Biochemist: The target is a thioesterase domain-containing protein from Alphaproteobacteria.

Target sequence: MSTSLHNFMRQTVENLPHCKKLGLRFEGLSQGQGCMFLQPRAELVCNKEKNLLHSAIVTTLLDTLCGTVASSVYPEGRTVATLDLRLDHLRSIKGDQTLYGRAECFHFNEDVAYVRSWAWQGDESHKIATATGTFKTNGTFQLQLDGESS

Starting minibinder: GFRIRERDLKRVLGLSPDTPIEVEQKEEDGVAVANVRDPDGNEYVVSVLYEPDTLEVEAVMAFYEPN

Here is the predicted structure of the unmutated complex.
Amino acid sequence: MSTSLHNFMRQTVENLPHCKKLGLRFEGLSQGQGCMFLQPRAELVCNKEKNLLHSAIVTTLLDTLCGTVASSVYPEGRTVATLDLRLDHLRSIKGDQTLYGRAECFHFNEDVAYVRSWAWQGDESHKIATATGTFKTNGTFQLQLDGESS
Amino acid sequence: GFRIRERDLKRVLGLSPDTPIEVEQKEEDGVAVANVRDPDGNEYVVSVLYEPDTLEVEAVMAFYEPN
């Protein structure tokens, strides 16, 4: 993935309101593949006795990551909306380790992209969750935008 | 700087031309990013990768985040 396209995807995703709130960060790998991660913070802990994060955090991470990866397979980019996301929660989210996610688009057509993903902490084999989803584009293929120089 | 027109934001997001929106935009290094909110509280991001000298749009990305 080119540096310009990577920065474009990063700036897009990291400006999403829920990504700002949670501190989700983006690292693109190539077109149709990406990673996100989140550094845990005390305000994200929902079980202080066991130092665990809320499971909704991994849901948000994987949905956002899958949607970003889905959008990246289209030349002009597109609005994407989740049609379906099937997520399996496998393990609790530890509040003292970075939460990682990786996603890949494994099929797409003109209107729909199919993405699979997984999240982990520590070793990638220690899966926190997996997800498979479908994403519909809502944009146009030939959008022309005019800007104004200042 | 580069500024995405409100009409283009609504078109990209599939919003009616008559839908009022709140927009905050910024531009850096050939990327323009607009944060958009509609009356129902839904939030969107539209970003444009463009060539600064010609203003040619090279890519558009948009996310729809319903509340």

All structures and binding outcomes here are computed predictions, not measurements.

How would you describe the impact of the binder mutations V12I/L55K/M61T/E65F on binding?

Structural biologist: Negative, the predictions say. Binder M61 originally rests against target F8, T12 and S71, and binder E65 hydrogen-bonds to target H18. Threonine is shorter and phenylalanine cannot make that bond, which may be why the variant has no reliable placement.

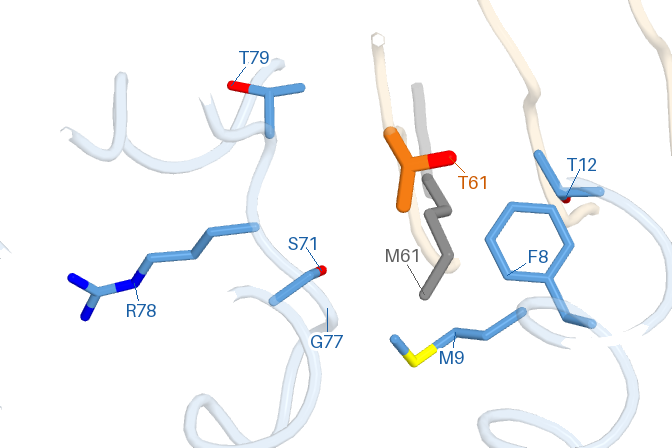
M61T near target F8, T12 and S71, with the old side chain gray, the new one orange and target residues blue. These views use one predicted model apiece and draw its polar contacts as dashes; the description keeps to bonds found in a majority of the models.

Biochemist: Good or bad for binding: N35I/E58Q/M61A/E65I?

Structural biologist: Predicted to be bad, with no clear binding mode. Binder N35 and E58 only graze the target, so I suspect the loss of the methionine's packing or of binder E65's hydrogen bond.

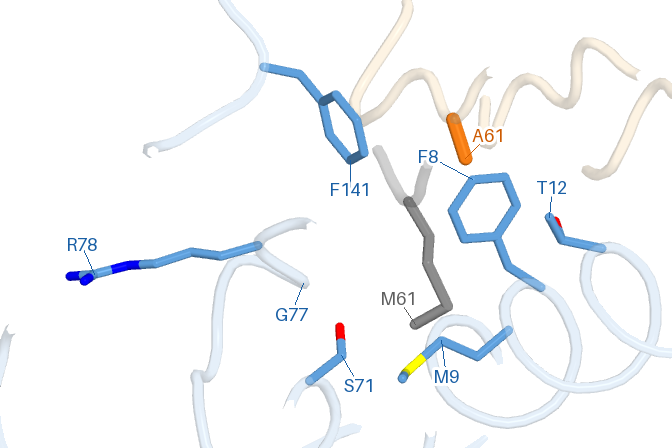
M61A beside target F8, M9, T12 and S71.

Biochemist: How does F2L/V33L alter the way the binder recognises the target?

Structural biologist: Predicted recognition improves, and this becomes the working design. Binder loop position 2 moves from target G147 to L145, a plausible hydrophobic match for leucine, while binder L33 makes only glancing contact. Binder R3 gains a backbone hydrogen bond and R5 a salt bridge, both with target D146, although some packing elsewhere is lost. Neither mutation can take sole credit.

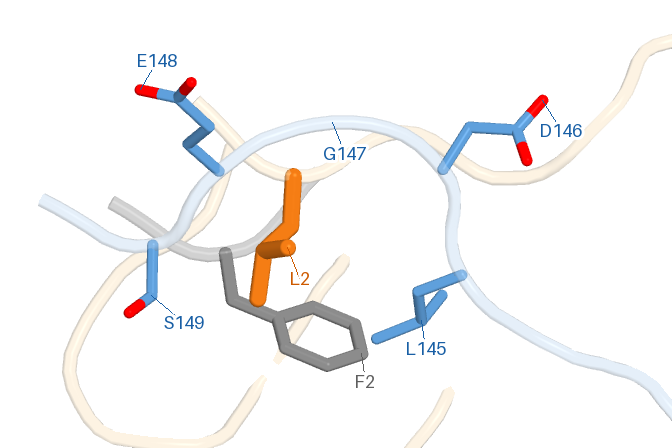
F2L beside target L145, D146 and G147.

Biochemist: Does the L2I/G14E/A59R/F63H variant bind more tightly than the working design?

Structural biologist: No, less tightly, as modelled. Binder I2 keeps target L145, E14 gains a hydrogen bond to target N138, and R59 reaches target L5 as well as F8. But binder F63 covers target T12, V13 and L16, whereas histidine retains only L16. That lost hydrophobic coverage may outweigh the gains.

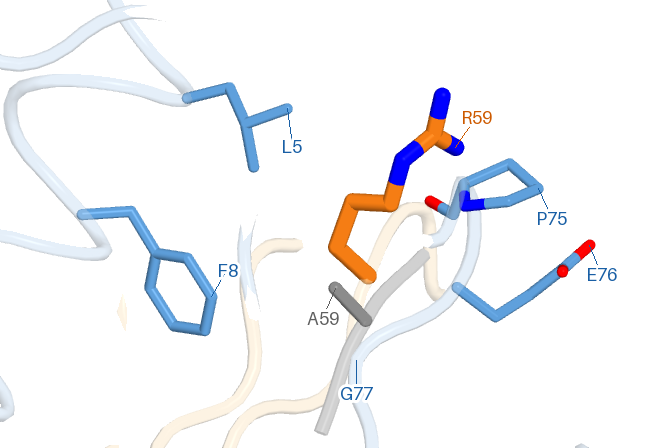
A59R near target L5, F8 and P75.

Biochemist: What impact does E43Q/V48Q/F63I/E65K have?

Structural biologist: Strongly negative in the predictions, with no trustworthy pose. In the working design, binder V48 meets target L143, and binder E65 hydrogen-bonds to both backbone and side chain of target H18. Making the first polar, reversing the second's charge and removing binder F63's ring could all contribute.

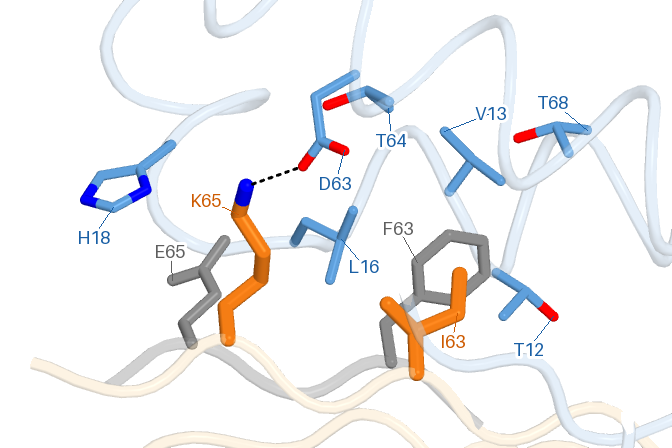
F63I/E65K near target T12, V13, L16 and H18.

Biochemist: Is L49K/E65R good or bad for binding?

Structural biologist: Bad, by prediction, and the binder's position becomes uncertain. Binder L49 had packed against target L5 and F8, and lysine brings a charge there. Arginine, a hydrogen-bond donor, probably cannot replace glutamate as an acceptor for target H18.

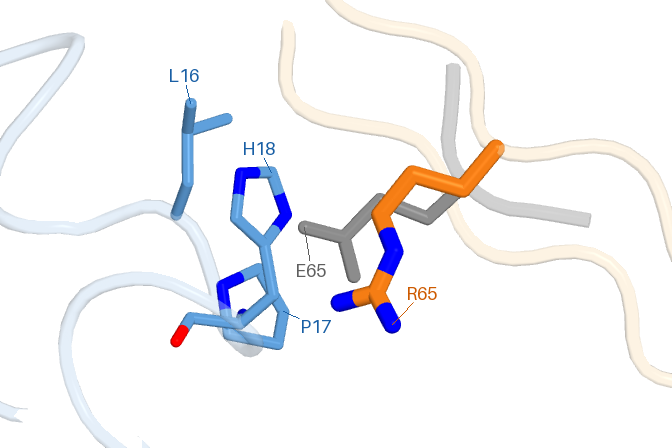
E65R laid onto the earlier design's pose, beside target L16, P17 and H18.

Biochemist: What does L49D/F63M do to recognition?

Structural biologist: It is expected to worsen, and no convincing complex emerges. Aspartate would put a short, charged group beside target L5 and F8, while methionine gives up the flat ring against target V13 and L16. Either could be responsible.

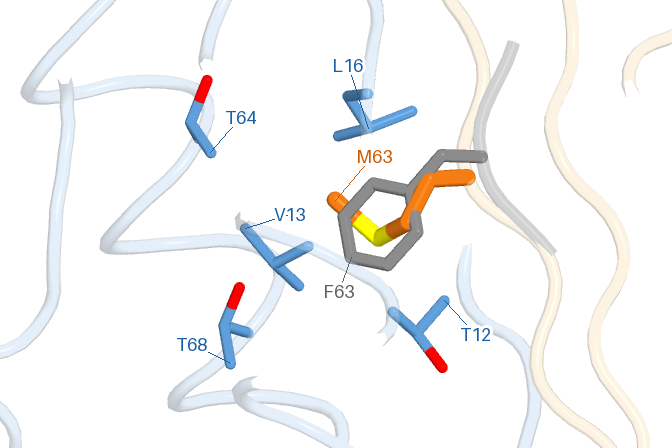
F63M among target T12, V13, L16 and T68.

Biochemist: Does V12I/L49K bind more tightly than the working design?

Structural biologist: No, about as tightly in the predictions, so it is not kept. Binder I12 touches target F141 just as valine does. Binder K49 loses target L5 but keeps F8 and hydrogen-bonds to S4, apparently packing with its long stem while its tip finds a polar partner. That tolerance points to E65R as the likelier problem in L49K/E65R.

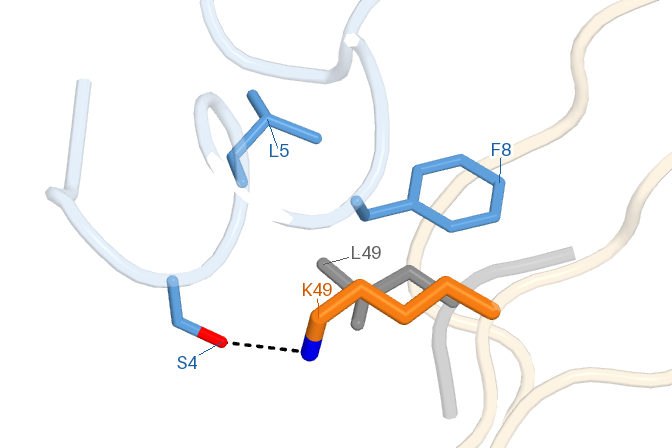
L49K beside target S4, L5 and F8.

Biochemist: How would you describe the impact of G1W/V12F/V48Y/F63Y?

Structural biologist: Negative, as computed. All four side chains grow, three of them at established contacts with target F141, L143 and the patch around V13. Crowding is plausible, but without a dependable pose I cannot single out a mutation.

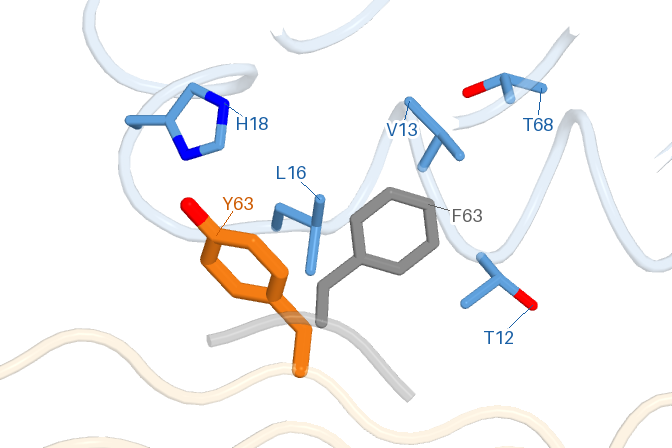
F63Y near target V13, L16 and T68.

Biochemist: Good or bad: V12I/E28Q/L33V/L49K?

Structural biologist: Good, the predictions say, and all four enter the working design. Binder I12 again meets target F141, and binder K49 meets target S4 and F8. That pair alone is about neutral, which implicates E28Q, the return to valine at 33, or both. Neither has a steady target contact, so the contacts do not explain the gain.

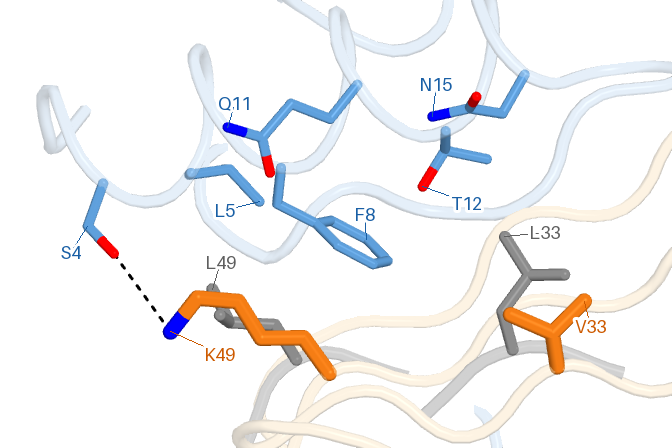
L49K/L33V with target S4, F8, Q11 and N15.

Biochemist: How does S47A/Y64H alter recognition?

Structural biologist: Modelled recognition improves, and both are carried forward. Binder A47, on a strand, gives up serine's hydrogen bond to target T12 but still sits against F8 and T12. A small nonpolar group may suit that helix face better. Binder position 64 has no lasting contact either way, though it could contribute indirectly.

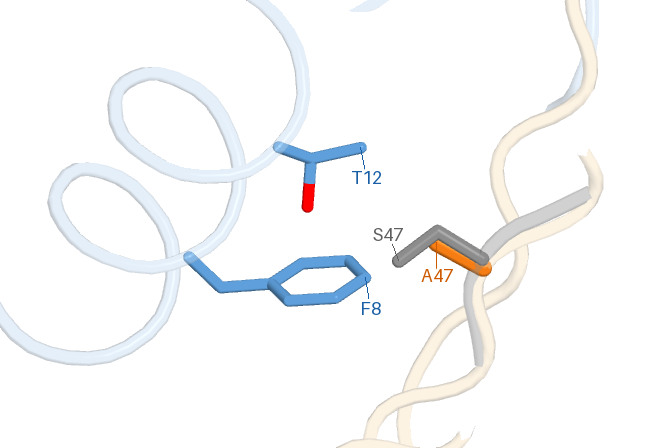
S47A facing target F8 and T12.

Biochemist: Does R3N/K49V bind more tightly?

Structural biologist: No, it is predicted to bind far less tightly, with no settled pose. Binder R3 had lain against target E148 and bonded to the backbone of D146, while binder K49 had reached target S4 and F8. The shorter replacements may lack the reach for that packing, but their effects cannot be separated.

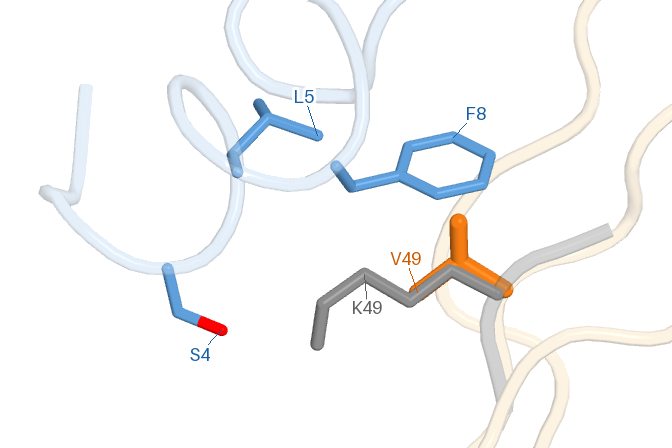
K49V laid onto the earlier design's pose, near target S4, L5 and F8.

Biochemist: What is the impact of V31I/V45M/V60T/E65M?

Structural biologist: Strongly negative, as modelled. Binder positions 31 and 45 keep target F8 and L16 respectively, but position 60 shifts from target T79 to L143, and binder A47 loses target T12. Binder M65 lies against target L16 and P17 without glutamate's hydrogen bonds to H18, probably a substantial part of the cost.

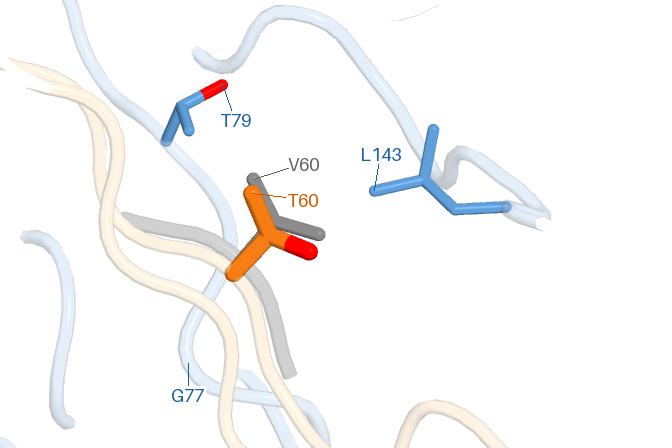
V60T near target G77, T79 and L143.

Biochemist: Is R3K/E65M good or bad?

Structural biologist: Very bad for predicted binding. Binder K3 preserves the backbone bond to target D146, although it loses E148. Binder M65 again trades the bonds to target H18 for packing against L16 and P17. Hydrophobic contact seems a poor substitute for that polar anchor, though R3K may share the blame.

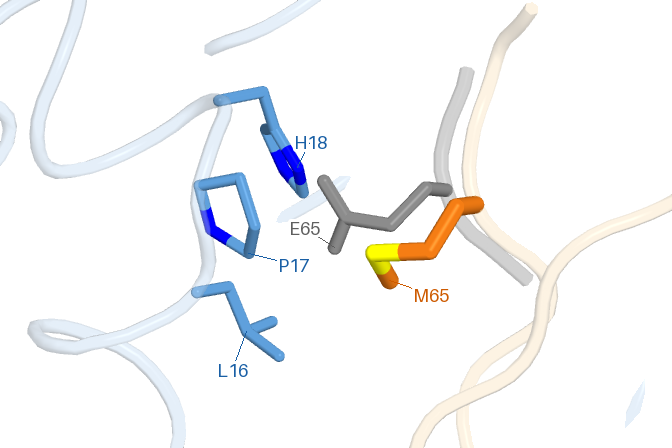
E65M beside target L16, P17 and H18.

Biochemist: How does R5Y/A47L/K49V/V60E change recognition?

Structural biologist: Predicted recognition worsens sharply, leaving no credible arrangement. Tyrosine cannot keep the salt bridge to target D146, leucine may crowd target F8 and T12, valine cannot hydrogen-bond to target S4, and glutamate puts a charge where valine met target T79. Any of these could matter.

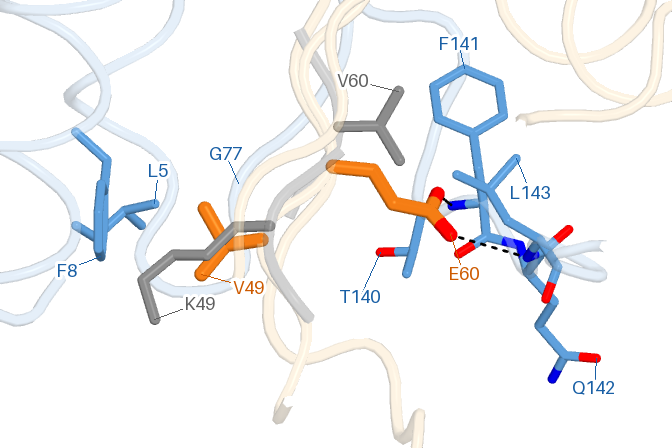
V60E/K49V with target L5, F8, F141 and L143.

Biochemist: Does R11H/I12M/A59H/F63Y bind more tightly than the working design?

Structural biologist: Yes, more tightly by prediction, and all four are kept. On the binder's helix, H11 retains target F141 but loses a bond to the backbone of Q142, while binder M12 adds target T79 and L143 to F141. Binder K49 exchanges its bond to target S4 for packing against L5.

Where alanine touched only target F8, binder H59 also reaches target L5 and M9, and hydrogen-bonds to S71 and the backbones of S71 and Y74. Binder Y63 loses target T12, keeps V13 and L16, and gains a hydrogen bond to T68. Rings with polar atoms seem to suit these mixed surfaces. The credit is shared, but the earlier F63Y variant may have suffered from its other mutations.

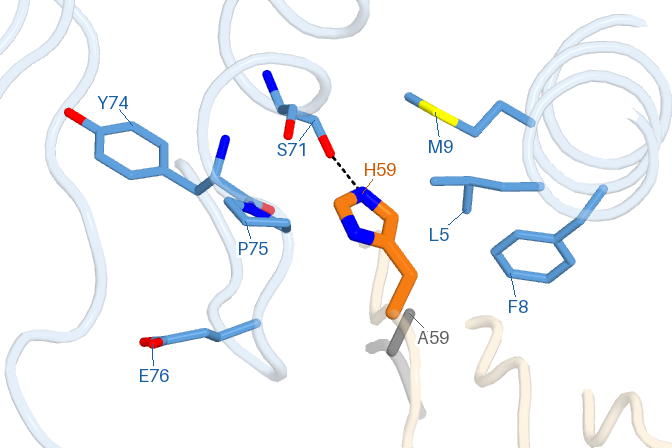
A59H among target L5, F8, M9, S71 and Y74.

Biochemist: Which design is best overall?

Structural biologist: That one, which is predicted to bind far better than the starting design, with a confidently modelled interface.

Final sequence: GLRIRERDLKHMLGLSPDTPIEVEQKEQDGVAVANVRDPDGNEYVVAVKYEPDTLEVEHVMAYHEPN

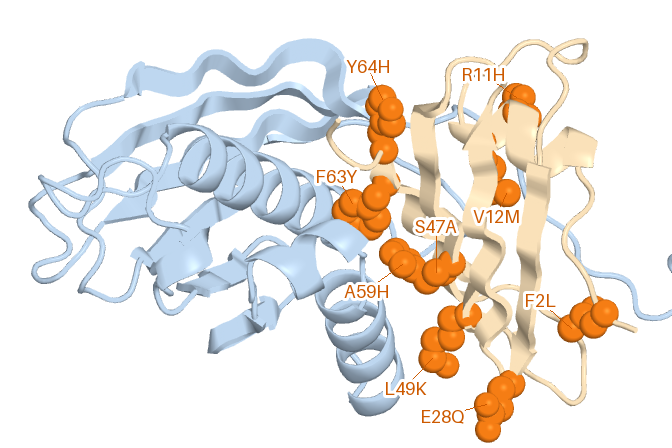
The final complex, with the target pale blue, the binder pale orange and side chains that differ from the start as orange spheres.

Biochemist: So what does this target want from a binder?

Structural biologist: The predictions favor a largely nonpolar strand surface against target F8, M9, T12 and L16, supplied by binder V31, V45, M61 and a small A47. At binder position 49, leucine or lysine serves. Binder H59 and Y63 combine ring packing with hydrogen bonds to target S71 and T68, and binder E65 anchors to target H18.

The target loop carrying F141, L143 and L145 is matched by hydrophobic binder residues such as L2, M12 and V48, while binder V60 covers target T79.

Above all, the predictions favor keeping binder E65, since every variant replacing it fares worse. They also lean against shortening binder M61, putting histidine or a nonaromatic residue at 63, placing aspartate or valine at 49, enlarging 47, or making 48 or 60 polar. These warnings come from combined mutations, so each remains an inference.